# Designing a nanobody against a bacterial sulfurtransferase

How does a binder grip a surface where acidic side chains lie among aromatic rings? Charged groups give up water reluctantly unless they find partners, while rings need close nonpolar packing. A site on a bacterial rhodanese-related sulfurtransferase poses this problem.

Target sequence: MQLIEWMQEWVAKNCNGDWEHNQNFTITTIDNPGWSITVNLVDTDLEEKLFTTIDYDKSETDWYYCRVKNGRFEADGGVRNLVDMIHVFIKWAES

Starting nanobody: DVQLQASGGGSVQAGGSLRLSCVASQNLLSFYILGWYRQVPGSQRERVALIVNGRTYYAGSVEGRFTISRDNAKNSIYLQMNNLKPEDSAVYYCRARGSETYWGQGTQVTVSS

Computed backbone of the complex, before any changes:
Amino acid sequence: MQLIEWMQEWVAKNCNGDWEHNQNFTITTIDNPGWSITVNLVDTDLEEKLFTTIDYDKSETDWYYCRVKNGRFEADGGVRNLVDMIHVFIKWAES
Amino acid sequence: DVQLQASGGGSVQAGGSLRLSCVASQNLLSFYILGWYRQVPGSQRERVALIVNGRTYYAGSVEGRFTISRDNAKNSIYLQMNNLKPEDSAVYYCRARGSETYWGQGTQVTVSS
Repeated sequence: MQLIEWMQEWVAKNCNGDWEHNQNFTITTIDNPGWSITVNLVDTDLEEKLFTTIDYDKSETDWYYCRVKNGRFEADGGVRNLVDMIHVFIKWAES
Repeated sequence: DVQLQASGGGSVQAGGSLRLSCVASQNLLSFYILGWYRQVPGSQRERVALIVNGRTYYAGSVEGRFTISRDNAKNSIYLQMNNLKPEDSAVYYCRARGSETYWGQGTQVTVSS
């Protein structure tokens, strides 16, 4: 399944009449340059799922950090690391 | 040209606490990544704690014991280190990254058993 289709289906699965009414799956650029991902996990199948913080930092242009805190999956990374962070989320969600 | 001045290191017994400070010569809002790193002689510098886009990230070995914070009014970042262990002994460096990366000169932390 392509990354975009996977995200679409995960969002669709978690629509319950309440969850989908906020900005609960956000991907933005950041001023470093890079990308930021935020996913609200409250009322989803991932809400109670344990996550081991990811801490990858090879260079100023190849880095990303992922965590679960306060009911959210949060990730930040370099300009070429968006796909890496999405794969982290998918692998975790399917584990 | 950005200057980072680190301070607050010293000697402490295991179980003790220290608070490191790093003062920047310009507004911290210019920097997207702020952090503390540490290095023991003969090893590569390793990440301890970061603030990235307002979010904090910690090395697994210090999570729950160390807290990174910032005070924008004082152009300062801090590392509160609690329940210190001998393996935390290192030179601690602050880092600020915007369009360029800047490092402080380091401050020595020594934890005796």

Every structure and binding outcome here is predicted, not measured. Numbering runs sequentially along each chain, without an antibody scheme. Changes are always made in the binder and judged against the working design, the best so far. Initially that is the starting nanobody, which has no reliable modelled placement on the target.

## CDR2 and the neighbouring loops

Q: Is threonine in place of Val52 harmful or helpful?

A: Neither, by prediction. This CDR2 change swaps a methyl for a hydroxyl, but neither version docks convincingly, so no contacts can be compared. Valine stays.

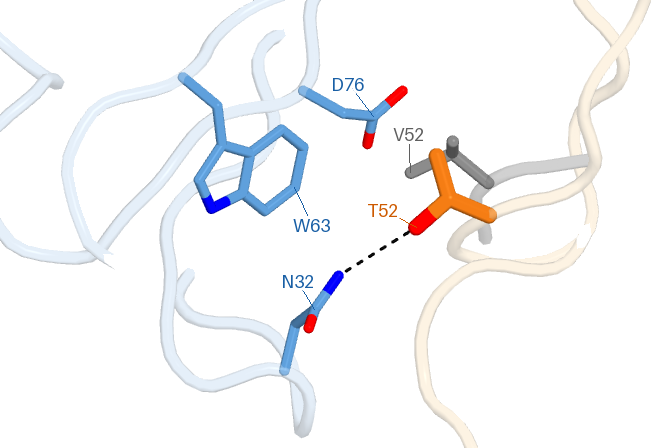
Threonine in place of Val52, with the old side chain gray, the new one orange and the target's Asn32, Trp63 and Asp76 blue. Only one of the repeated predictions is pictured each time, with dashes for its possible hydrogen bonds; only those that persist from model to model count as bonds in the text.

Q: Do lysine in place of Arg55, serine in place of Thr56, asparagine in place of Arg97 and glutamine in place of Thr101 together gain binding?

A: No, predicted binding is about level. These CDR2 and CDR3 changes leave the placement uncertain, and none is kept.

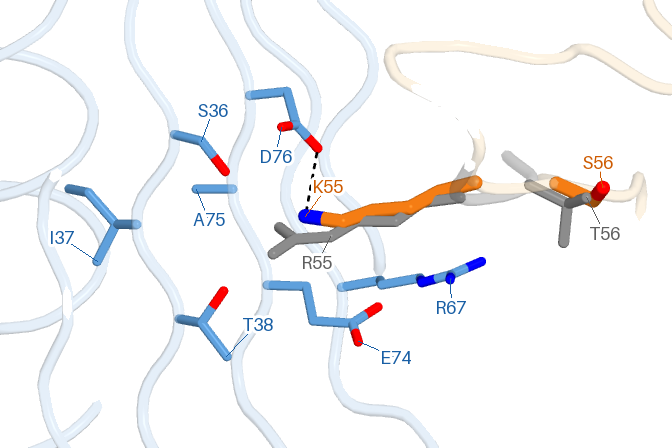
Lysine in place of Arg55 and serine in place of Thr56, with the target's Arg67, Glu74 and Asp76.

Q: Should I worry that methionine in place of Tyr57 might spoil binding?

A: No, it seems to leave predicted binding alone. The flexible methionine in CDR2 rests against the target's Tyr65, but this brings no clear advantage. Tyrosine stays.

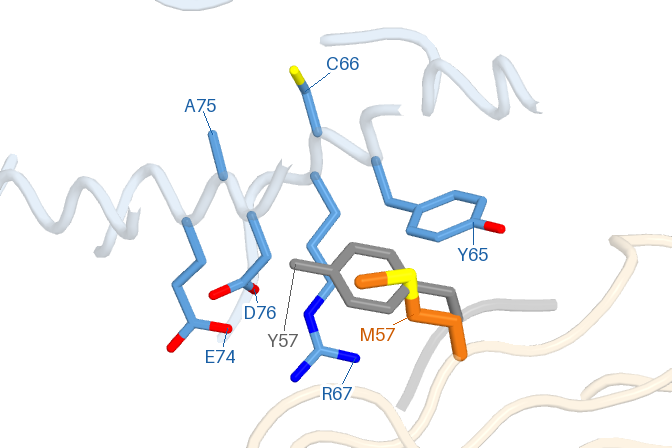
Methionine in place of Tyr57, with the target's Tyr65 and Arg67.

Q: Is affinity lost or gained with methionine in place of Tyr32, glycine in place of Asn53, and phenylalanine in place of both Tyr57 and Thr101?

A: Predicted affinity falls, and the set is dropped. With no dependable placement before or after, contacts cannot explain why.

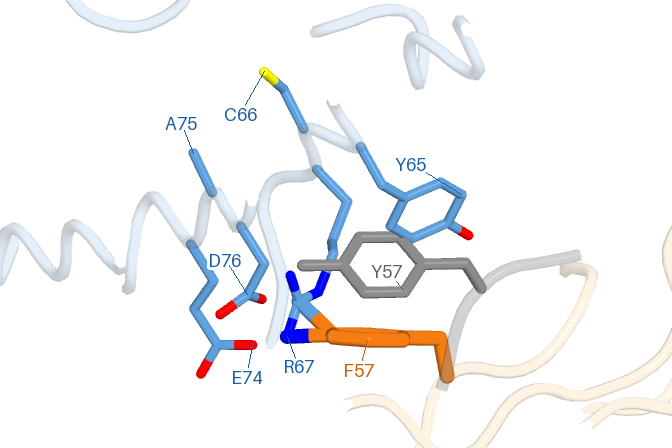
Phenylalanine in place of Tyr57, with the target's Tyr65 and Arg67.

Q: On its own, is lysine in place of Arg55 harmful or helpful?

A: Helpful, the prediction suggests, and this becomes the working design. The nanobody now settles onto the target, with Lys55 lying against the target's Arg67 and Glu74 and forming a salt bridge with its Asp76. A positive charge suits those acids, though arginine has one too, so charge alone cannot explain the gain. The same lysine brought no benefit in the earlier combination.

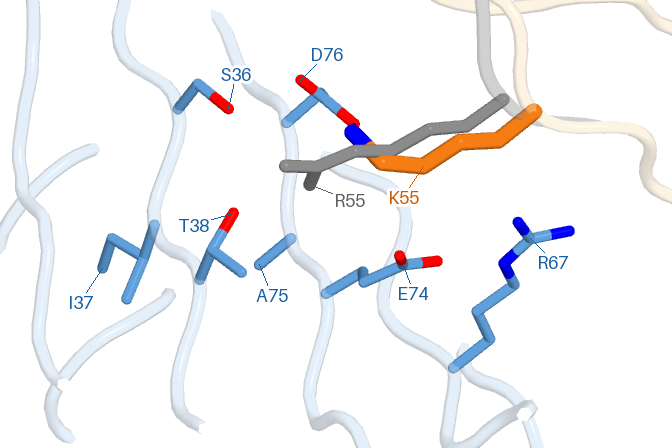
Lysine in place of Arg55, with the target's Arg67, Glu74 and Asp76.

## Around the target's Trp63 and Asn32

Q: Does valine in place of Ile33 count as a gain in binding?

A: No, it is predicted to be neutral. Either CDR1 side chain presses on the target's Trp63, so one carbon seems dispensable. The binder's Val52 also reaches that ring, while its Tyr32 stops packing against the target's Asp76. Isoleucine stays.

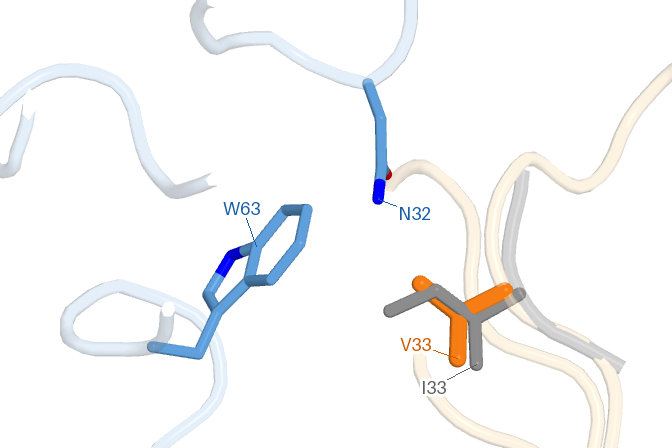
Valine in place of Ile33, with the target's Asn32 and Trp63.

Q: Is there reason to worry about serine in place of Gly98?

A: No, modelled binding hardly moves. Both residues only graze the target's Asn32 from CDR3, and the binder's Val52 and Tyr32 shift contacts as in the previous design. Glycine stays.

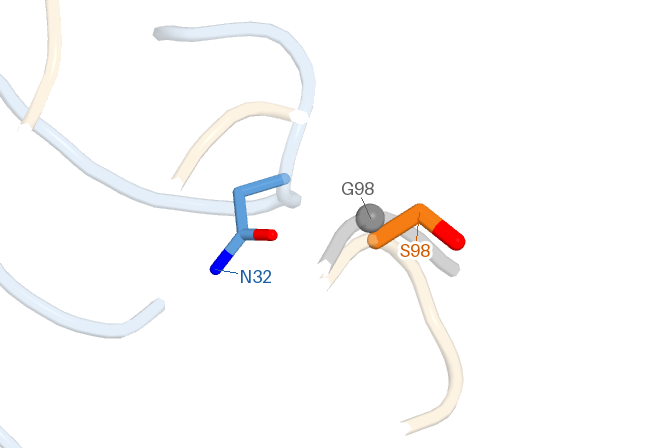
Serine in place of Gly98, with the target's Asn32.

Q: Does proline in place of Val52 lose or gain affinity?

A: It loses a great deal of predicted affinity and is discarded. Valine sits against the target's Tyr65 and Asp76, whereas the proline design finds no stable placement. Proline restricts the backbone and lacks an amide hydrogen, so it may distort CDR2.

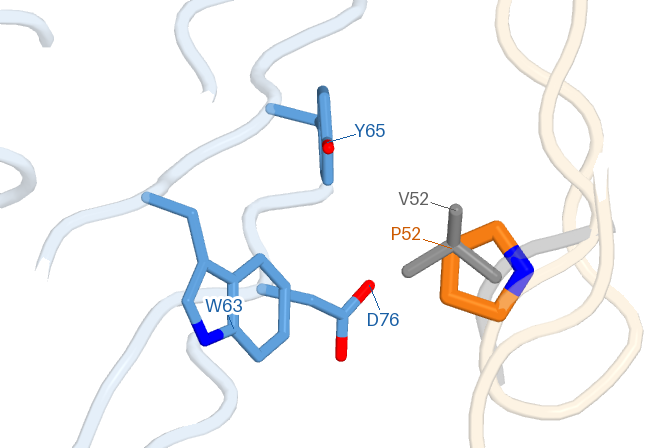
Proline in place of Val52, with the target's Trp63, Tyr65 and Asp76.

Q: Together, are leucine in place of Tyr32, valine in place of Tyr57 and glutamine in place of Gly98 harmful or helpful?

A: Very harmful, by prediction, so none is kept. Tyr32 contacts the target's Ile30, Asn32 and Trp63 and hydrogen-bonds to its Asp76, while Tyr57 covers its Thr53, Tyr65 and Arg67. The new design no longer docks reliably. Losing both rings may be too much, but no change is isolated.

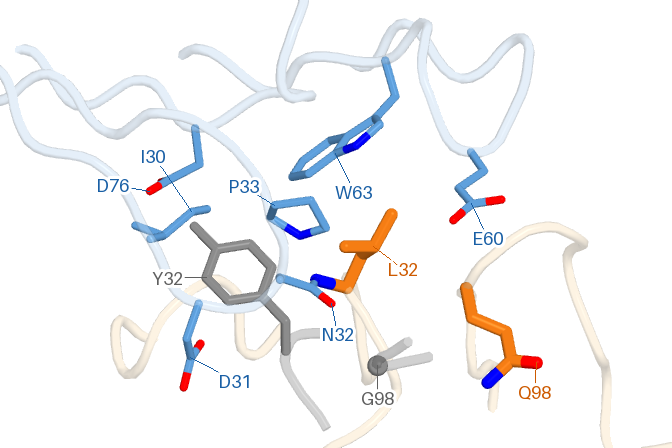
Leucine in place of Tyr32 and glutamine in place of Gly98, with the target's Ile30, Asn32, Trp63 and Asp76.

Q: Does methionine in place of Tyr32, alone, gain binding?

A: Yes, predicted binding improves, making this the working design. Methionine gives up tyrosine's hydrogen bond and lies along the target's Asp31 and Asn32, while the binder's Val52 reaches the target's Trp63. A flexible chain may let the loops seat better, although it did not rescue the earlier combination containing it.

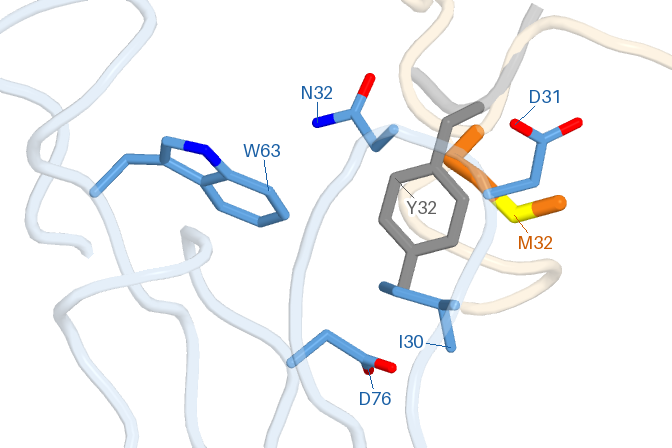
Methionine in place of Tyr32, with the target's Ile30, Asp31 and Asn32.

Q: Should tyrosine in place of Ile33 worry me?

A: Yes, binding is predicted to worsen, so isoleucine stays. Its contact with the target's Trp63 gives way to an uncertain placement. Since valine is tolerated, the larger ring probably crowds this spot.

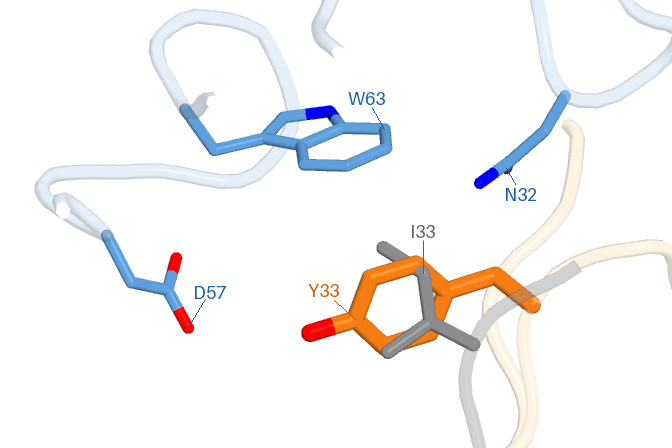
Tyrosine in place of Ile33, with the target's Asp57 and Trp63.

## CDR3 and the target's acidic residues

Q: Is affinity lost or gained with isoleucine in place of Arg95, tyrosine in place of Gly98 and lysine in place of Glu100?

A: Predicted affinity rises, and all three enter the working design. Isoleucine makes no lasting contact, forfeiting Arg95's salt bridge with the target's Asp57, though the binder's Arg97 pairs with that acid in this design. Tyr98 packs against the target's Asp31 and Asn32 and hydrogen-bonds to the former. Lys100 brushes the target's Glu60, plausibly a better charge match than glutamate. The binder's Arg47 and Ser99 also gain hydrogen bonds to the target's backbone. The credit cannot be divided.

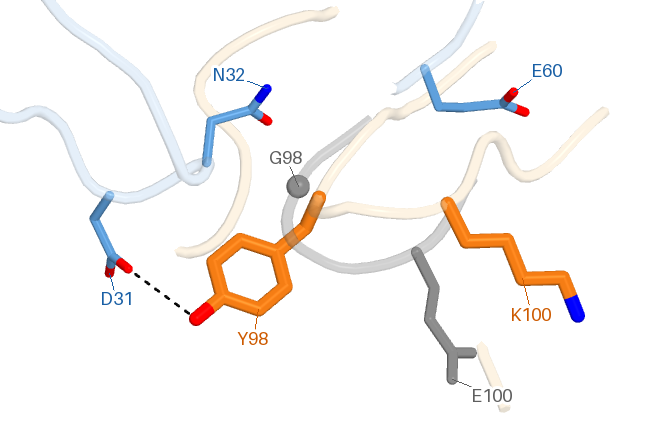
Tyrosine in place of Gly98 and lysine in place of Glu100, with the target's Asp31, Asn32 and Glu60.

Q: Is it harmful or helpful to combine valine in place of Asn53, aspartate in place of Thr56, phenylalanine in place of Tyr57 and lysine in place of Ser99?

A: Severely harmful, by prediction, and the set is dropped. Docking becomes unreliable. Valine cannot reproduce Asn53's hydrogen bond to the target's Asp76, and aspartate adds negative charge near an acidic surface. Backbone-mediated bonds from Thr56 and Ser99 to the target's Arg67 and Asn32, respectively, are also at stake. Any of these could contribute.

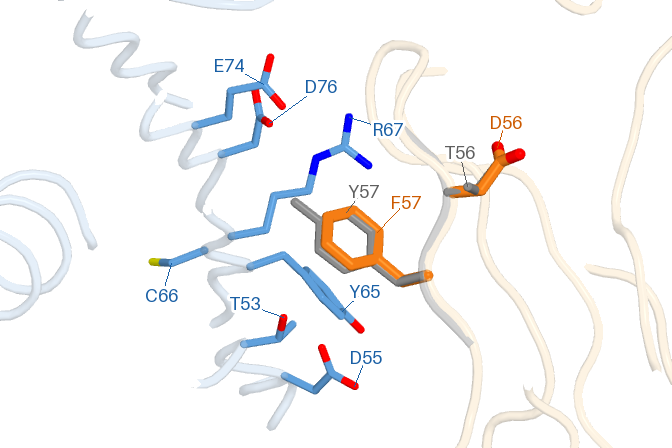
Phenylalanine in place of Tyr57 and aspartate in place of Thr56, overlaid on the earlier pose, with the target's Thr53, Tyr65 and Arg67.

Q: Should phenylalanine in place of Arg97 be considered a gain in binding?

A: No, predicted binding drops sharply and the placement becomes uncertain, so arginine stays. Arg97 lies against the target's Glu60 and forms a salt bridge with its Asp57. With isoleucine at binder position 95, this change probably leaves that acid unpaired.

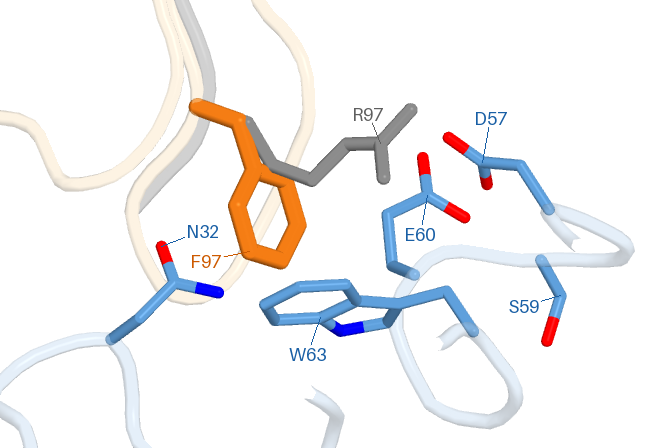
Phenylalanine in place of Arg97, overlaid on the earlier pose, with the target's Asp57, Glu60 and Trp63.

Q: Should I worry about tyrosine in place of Met32, arginine in place of Lys55, methionine in place of Arg97 and serine in place of Tyr98?

A: Yes, predicted binding is far weaker, and none is kept. No credible placement remains. The set removes both the arginine paired with the target's Asp57 and the ring bonded to its Asp31, though blame cannot be assigned to one change.

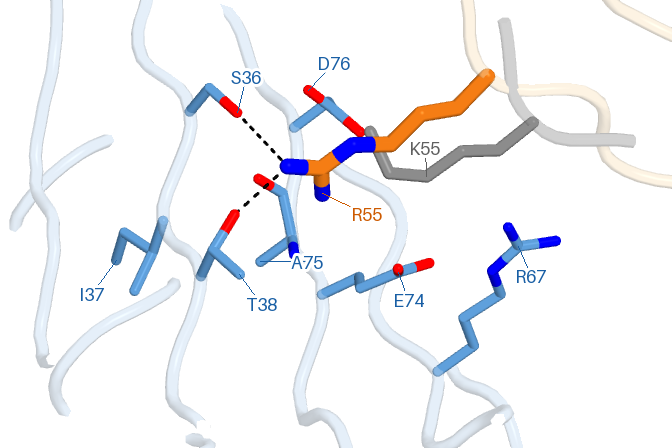
Arginine in place of Lys55, with the target's Arg67, Glu74 and Asp76.

Q: Is affinity lost or gained with arginine in place of both Ser30 and Ile95, phenylalanine in place of Arg97 and isoleucine in place of Thr101?

A: Predicted affinity rises, and this becomes the working design. Arg95 takes over the salt bridge with the target's Asp57, while Phe97 rests on its Glu60 and Trp63. That handover may explain why phenylalanine is now accommodated, though the changes are not separated. Ile101 loses one of threonine's hydrogen bonds to the target's Glu60 but keeps the backbone bond and packing. Arg30, like serine, only skims the target's Asp31, and the binder's Asn53 gains a hydrogen bond to the target's Ser36.

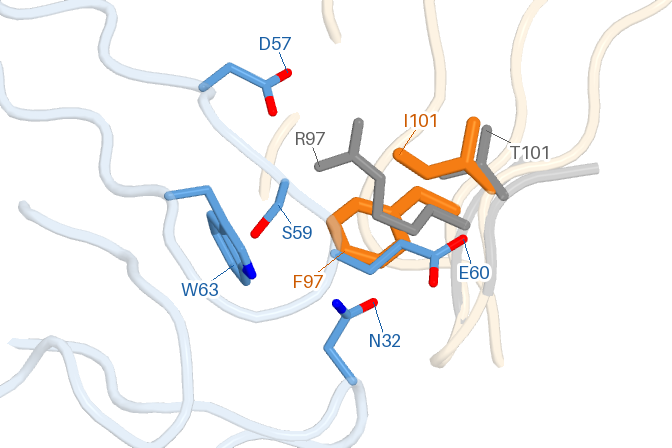
Phenylalanine in place of Arg97 and isoleucine in place of Thr101, with the target's Asp57, Glu60 and Trp63.

Q: In this setting, is arginine in place of Lys55 harmful or helpful?

A: Neither, by prediction, so lysine stays. Arginine forms salt bridges with the target's Glu74 and Asp76 but approaches its positive Arg67 and Arg72, so attraction and repulsion may cancel. The binder's Arg30 also pairs with the target's Asp31. Lysine's earlier advantage apparently depends on context.

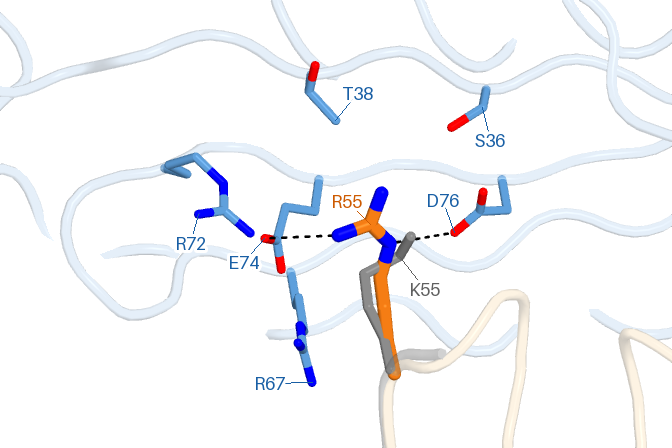
Arginine in place of Lys55, with the target's Arg67, Arg72, Glu74 and Asp76.

## The whole interface

The best design carries Arg30, Met32, Lys55, Phe97, Tyr98, Lys100 and Ile101. It is predicted to bind far better than the start, with moderate confidence in its interface.

Final sequence: DVQLQASGGGSVQAGGSLRLSCVASQNLLRFMILGWYRQVPGSQRERVALIVNGKTYYAGSVEGRFTISRDNAKNSIYLQMNNLKPEDSAVYYCRAFYSKIYWGQGTQVTVSS

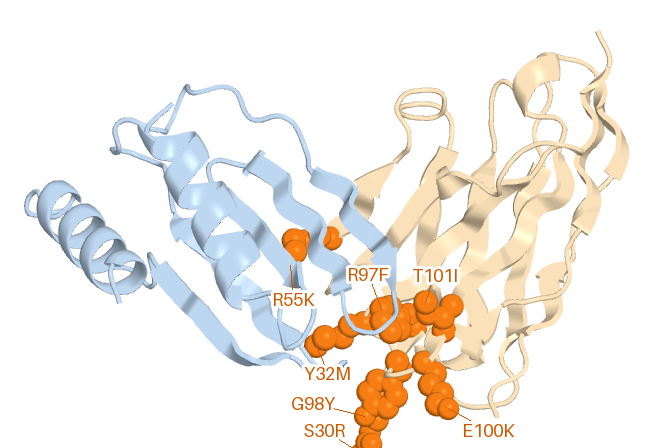
The final complex, with the target pale blue, the binder pale orange and side chains that differ from the start as orange spheres.

The predictions favor partners for the target's acids: an arginine at binder position 95 or 97 for Asp57, a positive side chain at 55 and hydrogen-bonding asparagine at 53 for Asp76, and tyrosine at 98 for Asp31. The unchanged framework Arg47 pairs with the target's Asp55.

They also favor a compact aliphatic residue at binder position 33 against the target's Trp63, flexible methionine at 32, and Leu50, Val52 and Tyr57 around the target's Tyr65. Phenylalanine fits at 97 in the design where Arg95 supplies the charge. They disfavor proline at 52, a bulky ring at 33, and leaving the target's Asp57 without a positive partner.